# Swaps in a nanobody against a CHC2-type zinc finger protein

The surface this nanobody covers includes the end of a helix, the loop that follows it and a neighbouring group of aromatic side chains. It belongs to the zinc finger CHC2-type domain-containing protein of [Eubacterium] siraeum, and the sequence here may be just one domain.

Target: MSFSKSKPSNYVTKEQIERARNVDMVEFLERTEGFSVKKSGNGYRCDVHDSLFITNDRKGWYWNSRDEGGNNAIAFCMKIYGQSFTEAVKSLCGDI

Starting nanobody: QVQLQESGGGLVQAGDSLRLSCTTSGSTFRPYLMGWFRQAPGEEREFGASIRWGGLANYADSVKGRFTISRDNAKNTVYLQMNSLKAEDTAVYYCAAGEPLGPLEPDSVDYWGQGTQVTVSS

This is the structural model for those sequences.
Amino acid sequence: MSFSKSKPSNYVTKEQIERARNVDMVEFLERTEGFSVKKSGNGYRCDVHDSLFITNDRKGWYWNSRDEGGNNAIAFCMKIYGQSFTEAVKSLCGDI
Amino acid sequence: QVQLQESGGGLVQAGDSLRLSCTTSGSTFRPYLMGWFRQAPGEEREFGASIRWGGLANYADSVKGRFTISRDNAKNTVYLQMNSLKAEDTAVYYCAAGEPLGPLEPDSVDYWGQGTQVTVSS
């Protein structure tokens, strides 16, 4: 069977990366971890982990008790979940 | 507080499948990161698989593609479907519960089950 070129399984597009960078951290955490994330000051905090802060635009995060942070969900998946960059992007885009 | 009870272990032949279950009881209001570890005689307890509340799973390389972890949160139960079993899979399998968001490592596990023996004869 003749084929059209397909992307390798370890490849992500610039569009996928942009979508993953813009994932809503509040919705992502509530879906993935099952705990509540509520408005607190100029951002959001997790009831289960009160030192985890989500920025007001719902993209960035800082986890004070671990002294770790990031500007998007990709950084969260890599630093906290230990995923590779490609795994994180695919997971966040729902392409796995 | 929290108690984990494994079931489903047994003696099988290489190539067979088994399904382990782990039910949590007690104060289970936290959405624990759940997982399975295993320990062969004379070895350290080894990570097998973990699953977050929402179903995001992680696997050790040695079992990837053969084992599938799942959970039914309504039943407070975690499952490990083990296919294509090998003699090397012989071990006591322990259910584990750990802090959400964290990695699941032996030193970070909050609660362990008593273990269930899986023996794979060749």

Numbering runs sequentially along each chain, with no antibody scheme. All three binding loops reach the target: CDR1 at position 31, CDR2 at 52, 53, 54 and 56, and CDR3 mainly at 99 to 101. The structures and binding effects described here are computed predictions, not laboratory measurements.

Each mutant is made from the working design, the best so far, and compared with it.

## P103V

Pro103 in CDR3 only grazes target Arg66. What does valine do here?

Result: Predicted binding is stronger, and P103V joins the working design. Val103 brushes target Ile80 instead, a contact too light to explain the gain.

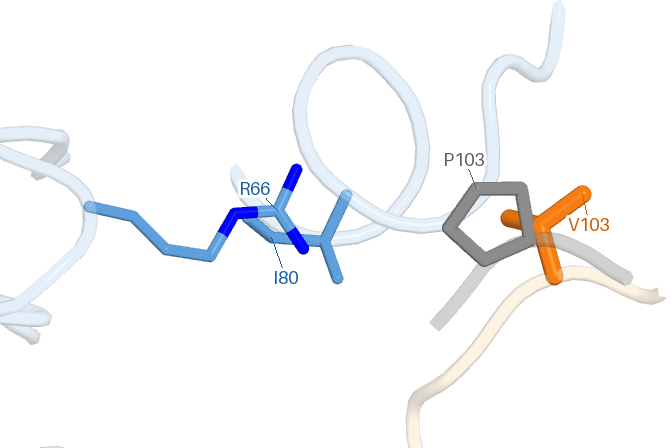
P103V near target Arg66 and Ile80, with the old side chain gray, the new one orange and target residues blue. These views use one predicted model apiece and draw its polar contacts as dashes; the description keeps to bonds found in a majority of the models.

## W53D

Trp53 in CDR2 lies against target Glu33 and Gly34 and shares a backbone hydrogen bond with Thr32. How does aspartate fare?

Result: Predicted binding is far weaker, so Trp53 stays. Asp53 keeps only the Gly34 contact. The likely costs are losing a broad ring and bringing a negative charge near Glu33.

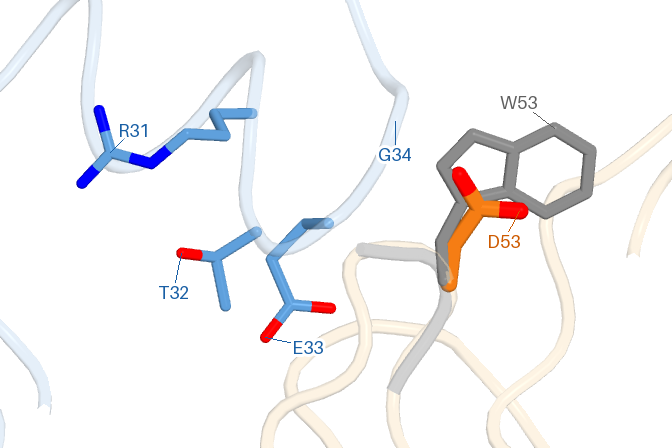
W53D beside target Thr32, Glu33 and Gly34.

## P100Q

Pro100 in CDR3 rests on target Phe35. What follows a swap to glutamine?

Result: Predicted binding is about the same, and the working design keeps proline. Gln100 trades the Phe35 contact for a hydrogen bond to the target's Glu33 backbone. Elsewhere, binder Leu56 gains contact with target Phe28, while binder Pro31 loses target Gly34. These changes may roughly cancel.

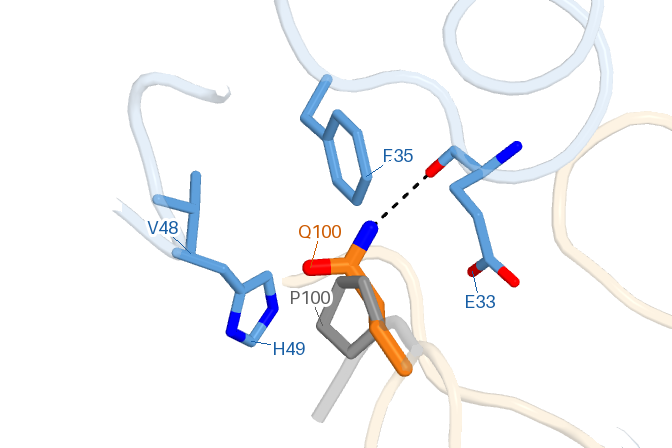
P100Q with target Glu33, Phe35, Val48 and His49.

## R52G/G54M/E99D

Binder Arg52 forms a salt bridge with target Glu33 and leans on Thr32 and Tyr81. Binder Gly54 hydrogen-bonds to Thr32, backbone to backbone, and binder Glu99 skims target Val48. What if they become glycine, methionine and aspartate?

Result: The mutant is set aside, with much weaker predicted binding. It has no reliable placement on the target, so its contacts are unknown. Losing the salt bridge is plausible as a cause, but the three swaps cannot be separated.

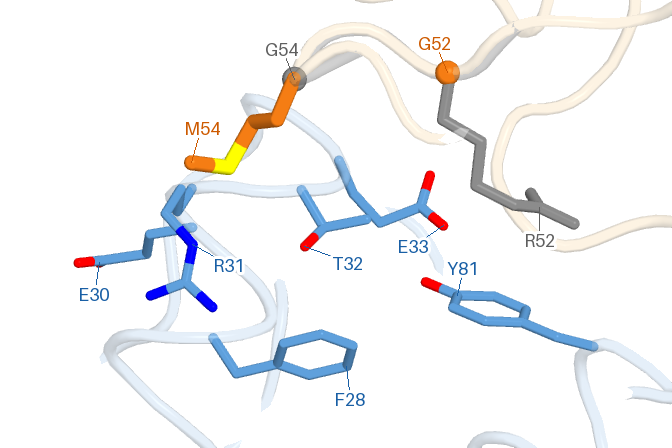
R52G and G54M laid onto the earlier design's pose, near target Thr32, Glu33 and Tyr81.

## R52F/G54V/V103I

Phenylalanine replaces the arginine paired with target Glu33, valine replaces the glycine bonded to target Thr32, and isoleucine replaces the valine brushing target Ile80. How does this combination compare?

Result: Far weaker binding is predicted, and none of the swaps is kept. The nanobody's position becomes uncertain. Phenylalanine cannot form a salt bridge and valine may strain the loop at 54, though no single swap can be blamed.

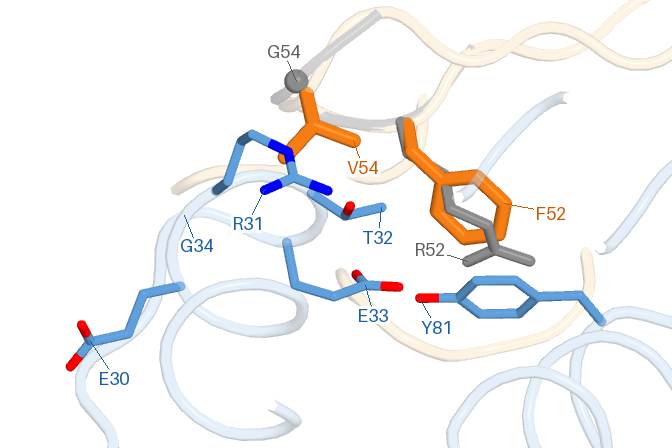
R52F and G54V overlaid on the earlier pose, with target Thr32, Glu33 and Tyr81.

## L101D

Leu101 in CDR3 nestles among target Glu33, Phe35, His49, Trp63 and Phe76, with its backbone hydrogen-bonded to Glu33. What happens with aspartate?

Result: Predicted binding weakens sharply, and the swap is dropped. No dependable pose emerges. Burying a charge in this largely aromatic pocket probably costs too much, since the carboxylate must shed its water.

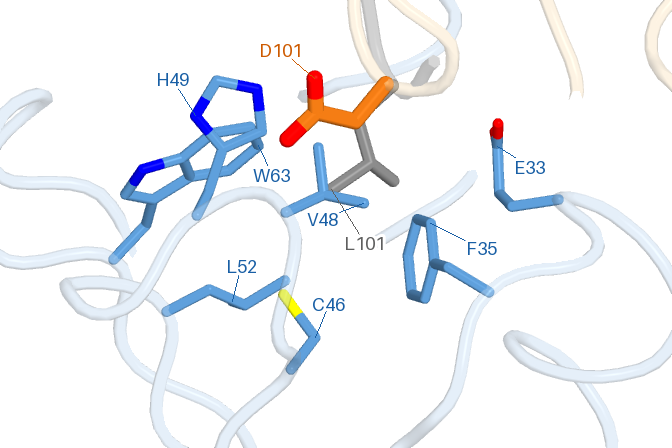
L101D placed on the earlier pose, among target Glu33, Phe35, His49 and Trp63.

## P31T

Pro31 in CDR1 sits against target Gly34. What does threonine change?

Result: The swap strengthens predicted binding and is carried forward with P103V. Thr31 still touches Gly34 and adds a hydrogen bond to the backbone of target Glu33. Its hydroxyl, which proline lacks, likely accounts for the gain.

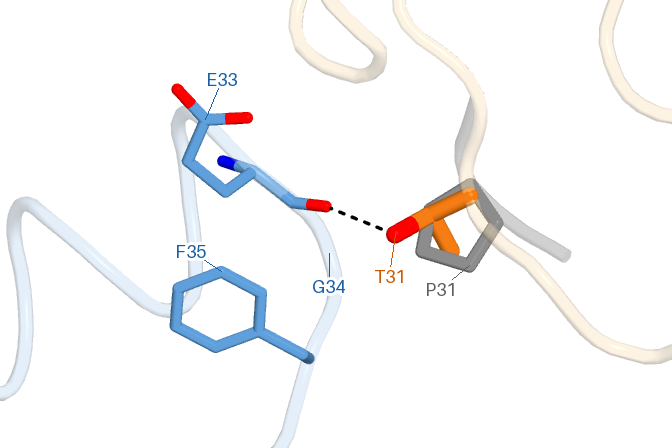
P31T next to target Glu33, Gly34 and Phe35.

## R52S/L101F/V103D

Binder Arg52 pairs with target Glu33, Leu101 occupies the aromatic pocket, and Val103 lightly meets target Ile80. What comes of serine, phenylalanine and aspartate in their places?

Result: Predicted binding is much weaker, leaving the working design unchanged. The complex has no trustworthy arrangement. A lost salt bridge, a crowded pocket and a charge beside nonpolar Ile80 could each contribute.

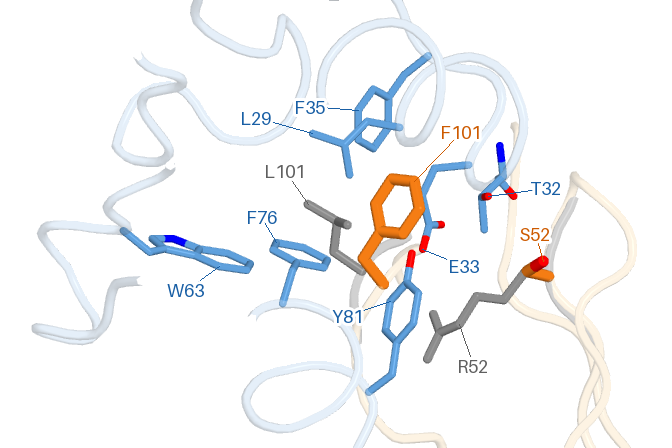
R52S and L101F superimposed on the earlier pose, with target Glu33, Phe35, Trp63 and Tyr81.

## L101E

Binder Leu101 contacts target Glu33, Phe35, His49, Trp63 and Phe76. How does glutamate, one carbon longer than aspartate, perform there?

Result: Again, predicted binding is far weaker, and the swap is discarded. The nanobody cannot be placed with confidence. Extra reach apparently does not offset a negative charge among aromatic rings and beside Glu33.

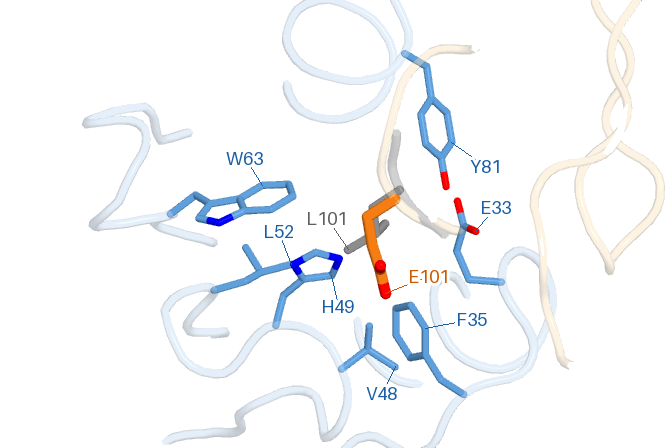
L101E laid onto the earlier pose, near target Glu33, Phe35, His49 and Trp63.

## R30K/L101V/D110A

Arg30 in CDR1 and Asp110 in CDR3 make no lasting target contact, while Leu101 sits in the aromatic pocket. What is the effect of lysine at 30, valine at 101 and alanine at 110?

Result: Stronger predicted binding brings all three into the working design. Val101 retains leucine's pocket contacts and backbone hydrogen bond, and Lys30 and Ala110 still have no steady partner. Binder Trp53 loses its backbone bond to target Thr32. Valine appears to suit the pocket, but the contacts do not explain the gain, and the credit belongs to the set.

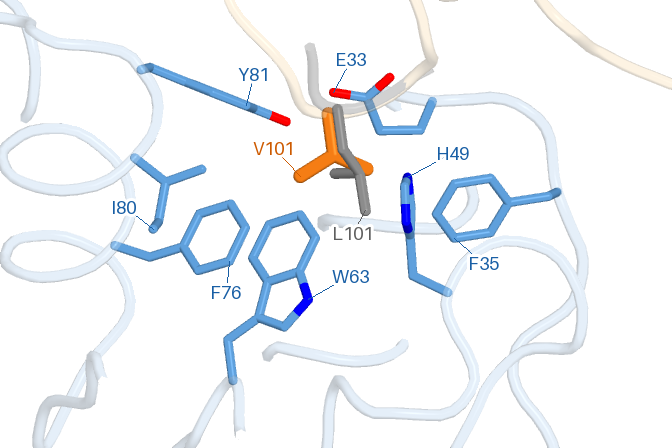
L101V surrounded by target Glu33, Phe35, His49, Trp63 and Phe76.

## T31F/R52I/W53Y

Three binder residues meet target Glu33: Thr31 bonds to its backbone, Arg52 pairs with its charge, and Trp53 lies against it. What if they become phenylalanine, isoleucine and tyrosine?

Result: Binding is predicted to be far weaker, so all three original residues stay. No clear pose is found. Removing both the hydroxyl at 31 and the charge at 52 probably undermines the hold on Glu33; tyrosine's own effect is unknown.

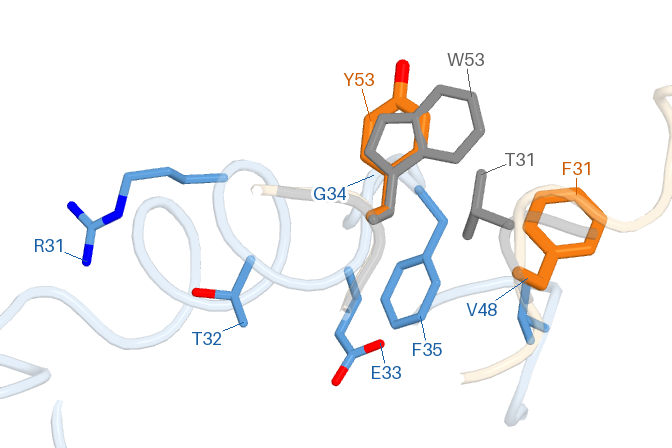
T31F and W53Y overlaid on the earlier pose, beside target Thr32, Glu33, Gly34 and Phe35.

## T31A

Binder Thr31 touches target Gly34 and hydrogen-bonds to the Glu33 backbone. How does alanine compare?

Result: Alanine makes predicted binding much weaker, and threonine remains. Ala31 keeps the Gly34 contact but loses the hydrogen bond. Together with P31T, this suggests that the hydroxyl is what matters here.

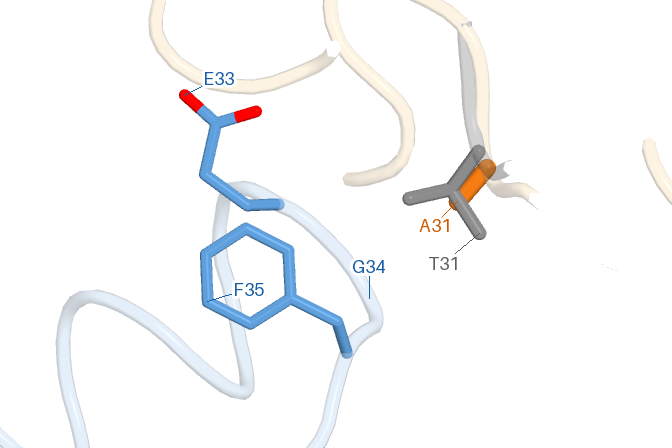
T31A with target Glu33, Gly34 and Phe35.

## V101F

Binder Val101 touches target Glu33, Phe35, His49, Trp63 and Phe76. What happens when phenylalanine takes its place?

Result: Predicted binding is far weaker, so valine stays. Phe101 preserves those contacts and the backbone bond, and also reaches target Leu29. However, binder Pro100 loses its contact with target Val48 and its backbone hydrogen bond to His49. The larger ring may fit only by displacing the neighbouring part of CDR3.

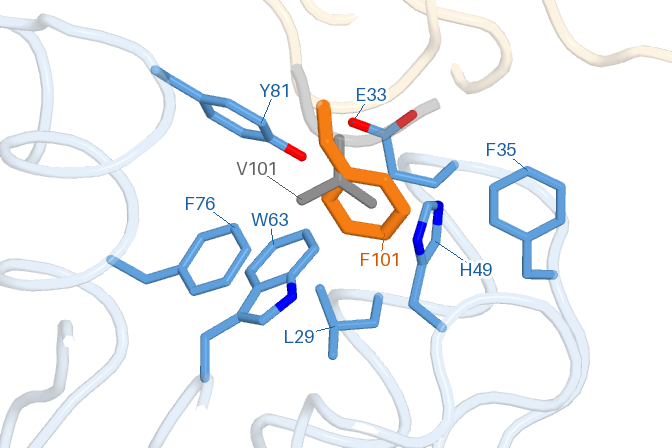
V101F among target Leu29, Phe35, His49, Trp63 and Phe76.

## R52L

Binder Arg52 lies along target Thr32 and Tyr81 and forms the salt bridge to Glu33. What does leucine alone do?

Result: This single swap greatly weakens predicted binding and is not kept. The nanobody has no reliable pose. Nonpolar bulk seems unable to replace arginine's charge and reach, which may also help explain the earlier mutants that changed position 52.

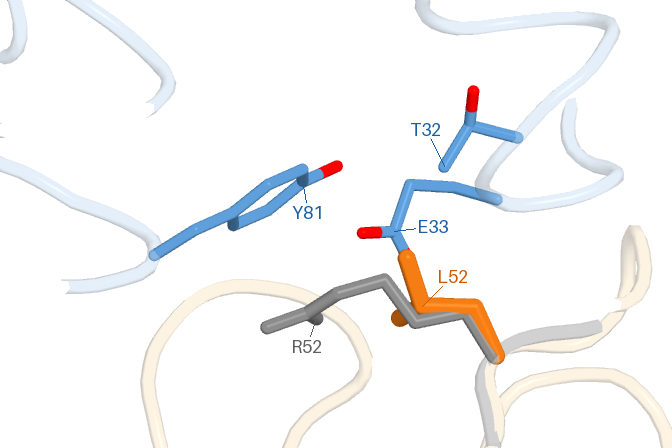
R52L placed on the earlier pose, with target Thr32, Glu33 and Tyr81.

## R52T/G54D/L56M

Binder Arg52 and Leu56 both rest on target Thr32 and Tyr81, with Arg52 also pairing with Glu33 and binder Gly54 bonding to Thr32. How do threonine at 52, aspartate at 54 and methionine at 56 fare?

Result: The working design stands, as predicted binding is much weaker. The mutant's placement is unresolved. Removing a positive charge and adding a negative one near Glu33 is probably unfavorable, though the individual effects are unknown.

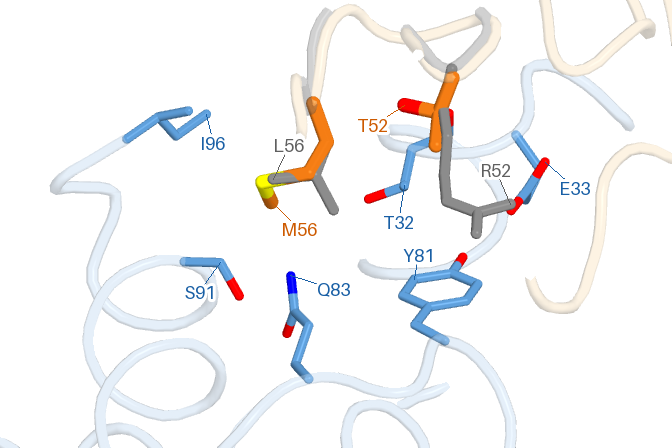
R52T and L56M superimposed on the earlier pose, near target Thr32, Glu33 and Tyr81.

## R52K/G54N/L56V

Lysine replaces the arginine paired with target Glu33, asparagine the glycine bonded to target Thr32, and valine the leucine against target Thr32 and Tyr81. What follows?

Result: Predicted binding is far weaker, and the swaps are left behind. No convincing pose appears, even though position 52 remains positive. Lysine may lack the geometry of arginine's flat, hydrogen-bonding tip, but the swaps at 54 and 56 could equally be responsible.

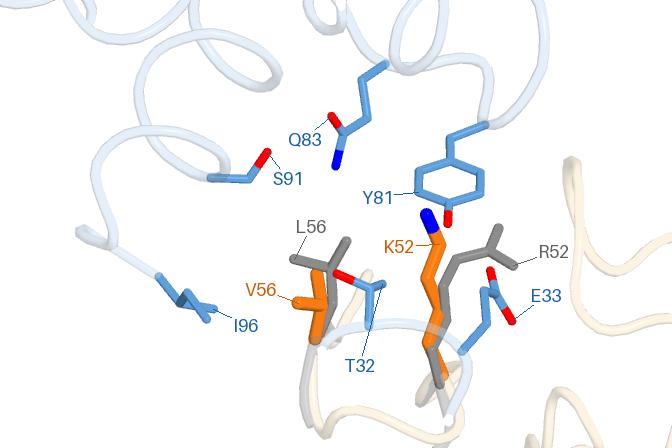
R52K and L56V laid onto the earlier pose, beside target Thr32, Glu33 and Tyr81.

## The final design

The best design overall carries R30K/P31T/L101V/P103V/D110A: QVQLQESGGGLVQAGDSLRLSCTTSGSTFKTYLMGWFRQAPGEEREFGASIRWGGLANYADSVKGRFTISRDNAKNTVYLQMNSLKAEDTAVYYCAAGEPVGVLEPDSVAYWGQGTQVTVSS

Its predicted binding is far stronger than the starting nanobody's, and its interface is modelled with confidence. In this complex, binder Val103 rests on target Tyr81, and Lys64 of the nanobody framework forms a salt bridge with target Glu87.

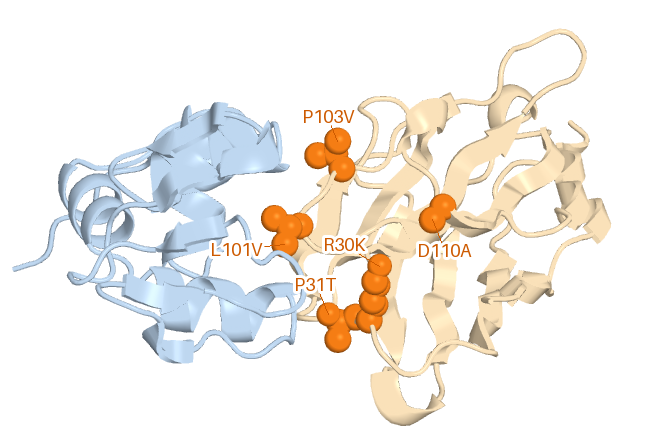
The final complex, with the target pale blue, the binder pale orange and side chains that differ from the start as orange spheres.

## What this target wants from a binder

The predictions favor surrounding target Glu33 with all three loops. On the binder, that means threonine at 31 to hydrogen-bond to its backbone, arginine at 52 to pair with its charge, tryptophan at 53 to cover it, and a backbone hydrogen bond from 101. The side chain at 101 is best kept aliphatic and modest in size, valine or leucine, to suit the pocket of target Phe35, His49, Trp63 and Phe76.

Binder Gly54 and Leu56 complete the contact around target Thr32 and are sensible to retain, although neither is tested alone. Valine is favored over proline at 103, and position 100 accepts proline or glutamine.

The predictions argue against an acid or a bulky ring at 101, aspartate at 53, losing the hydroxyl at 31, and giving up Arg52.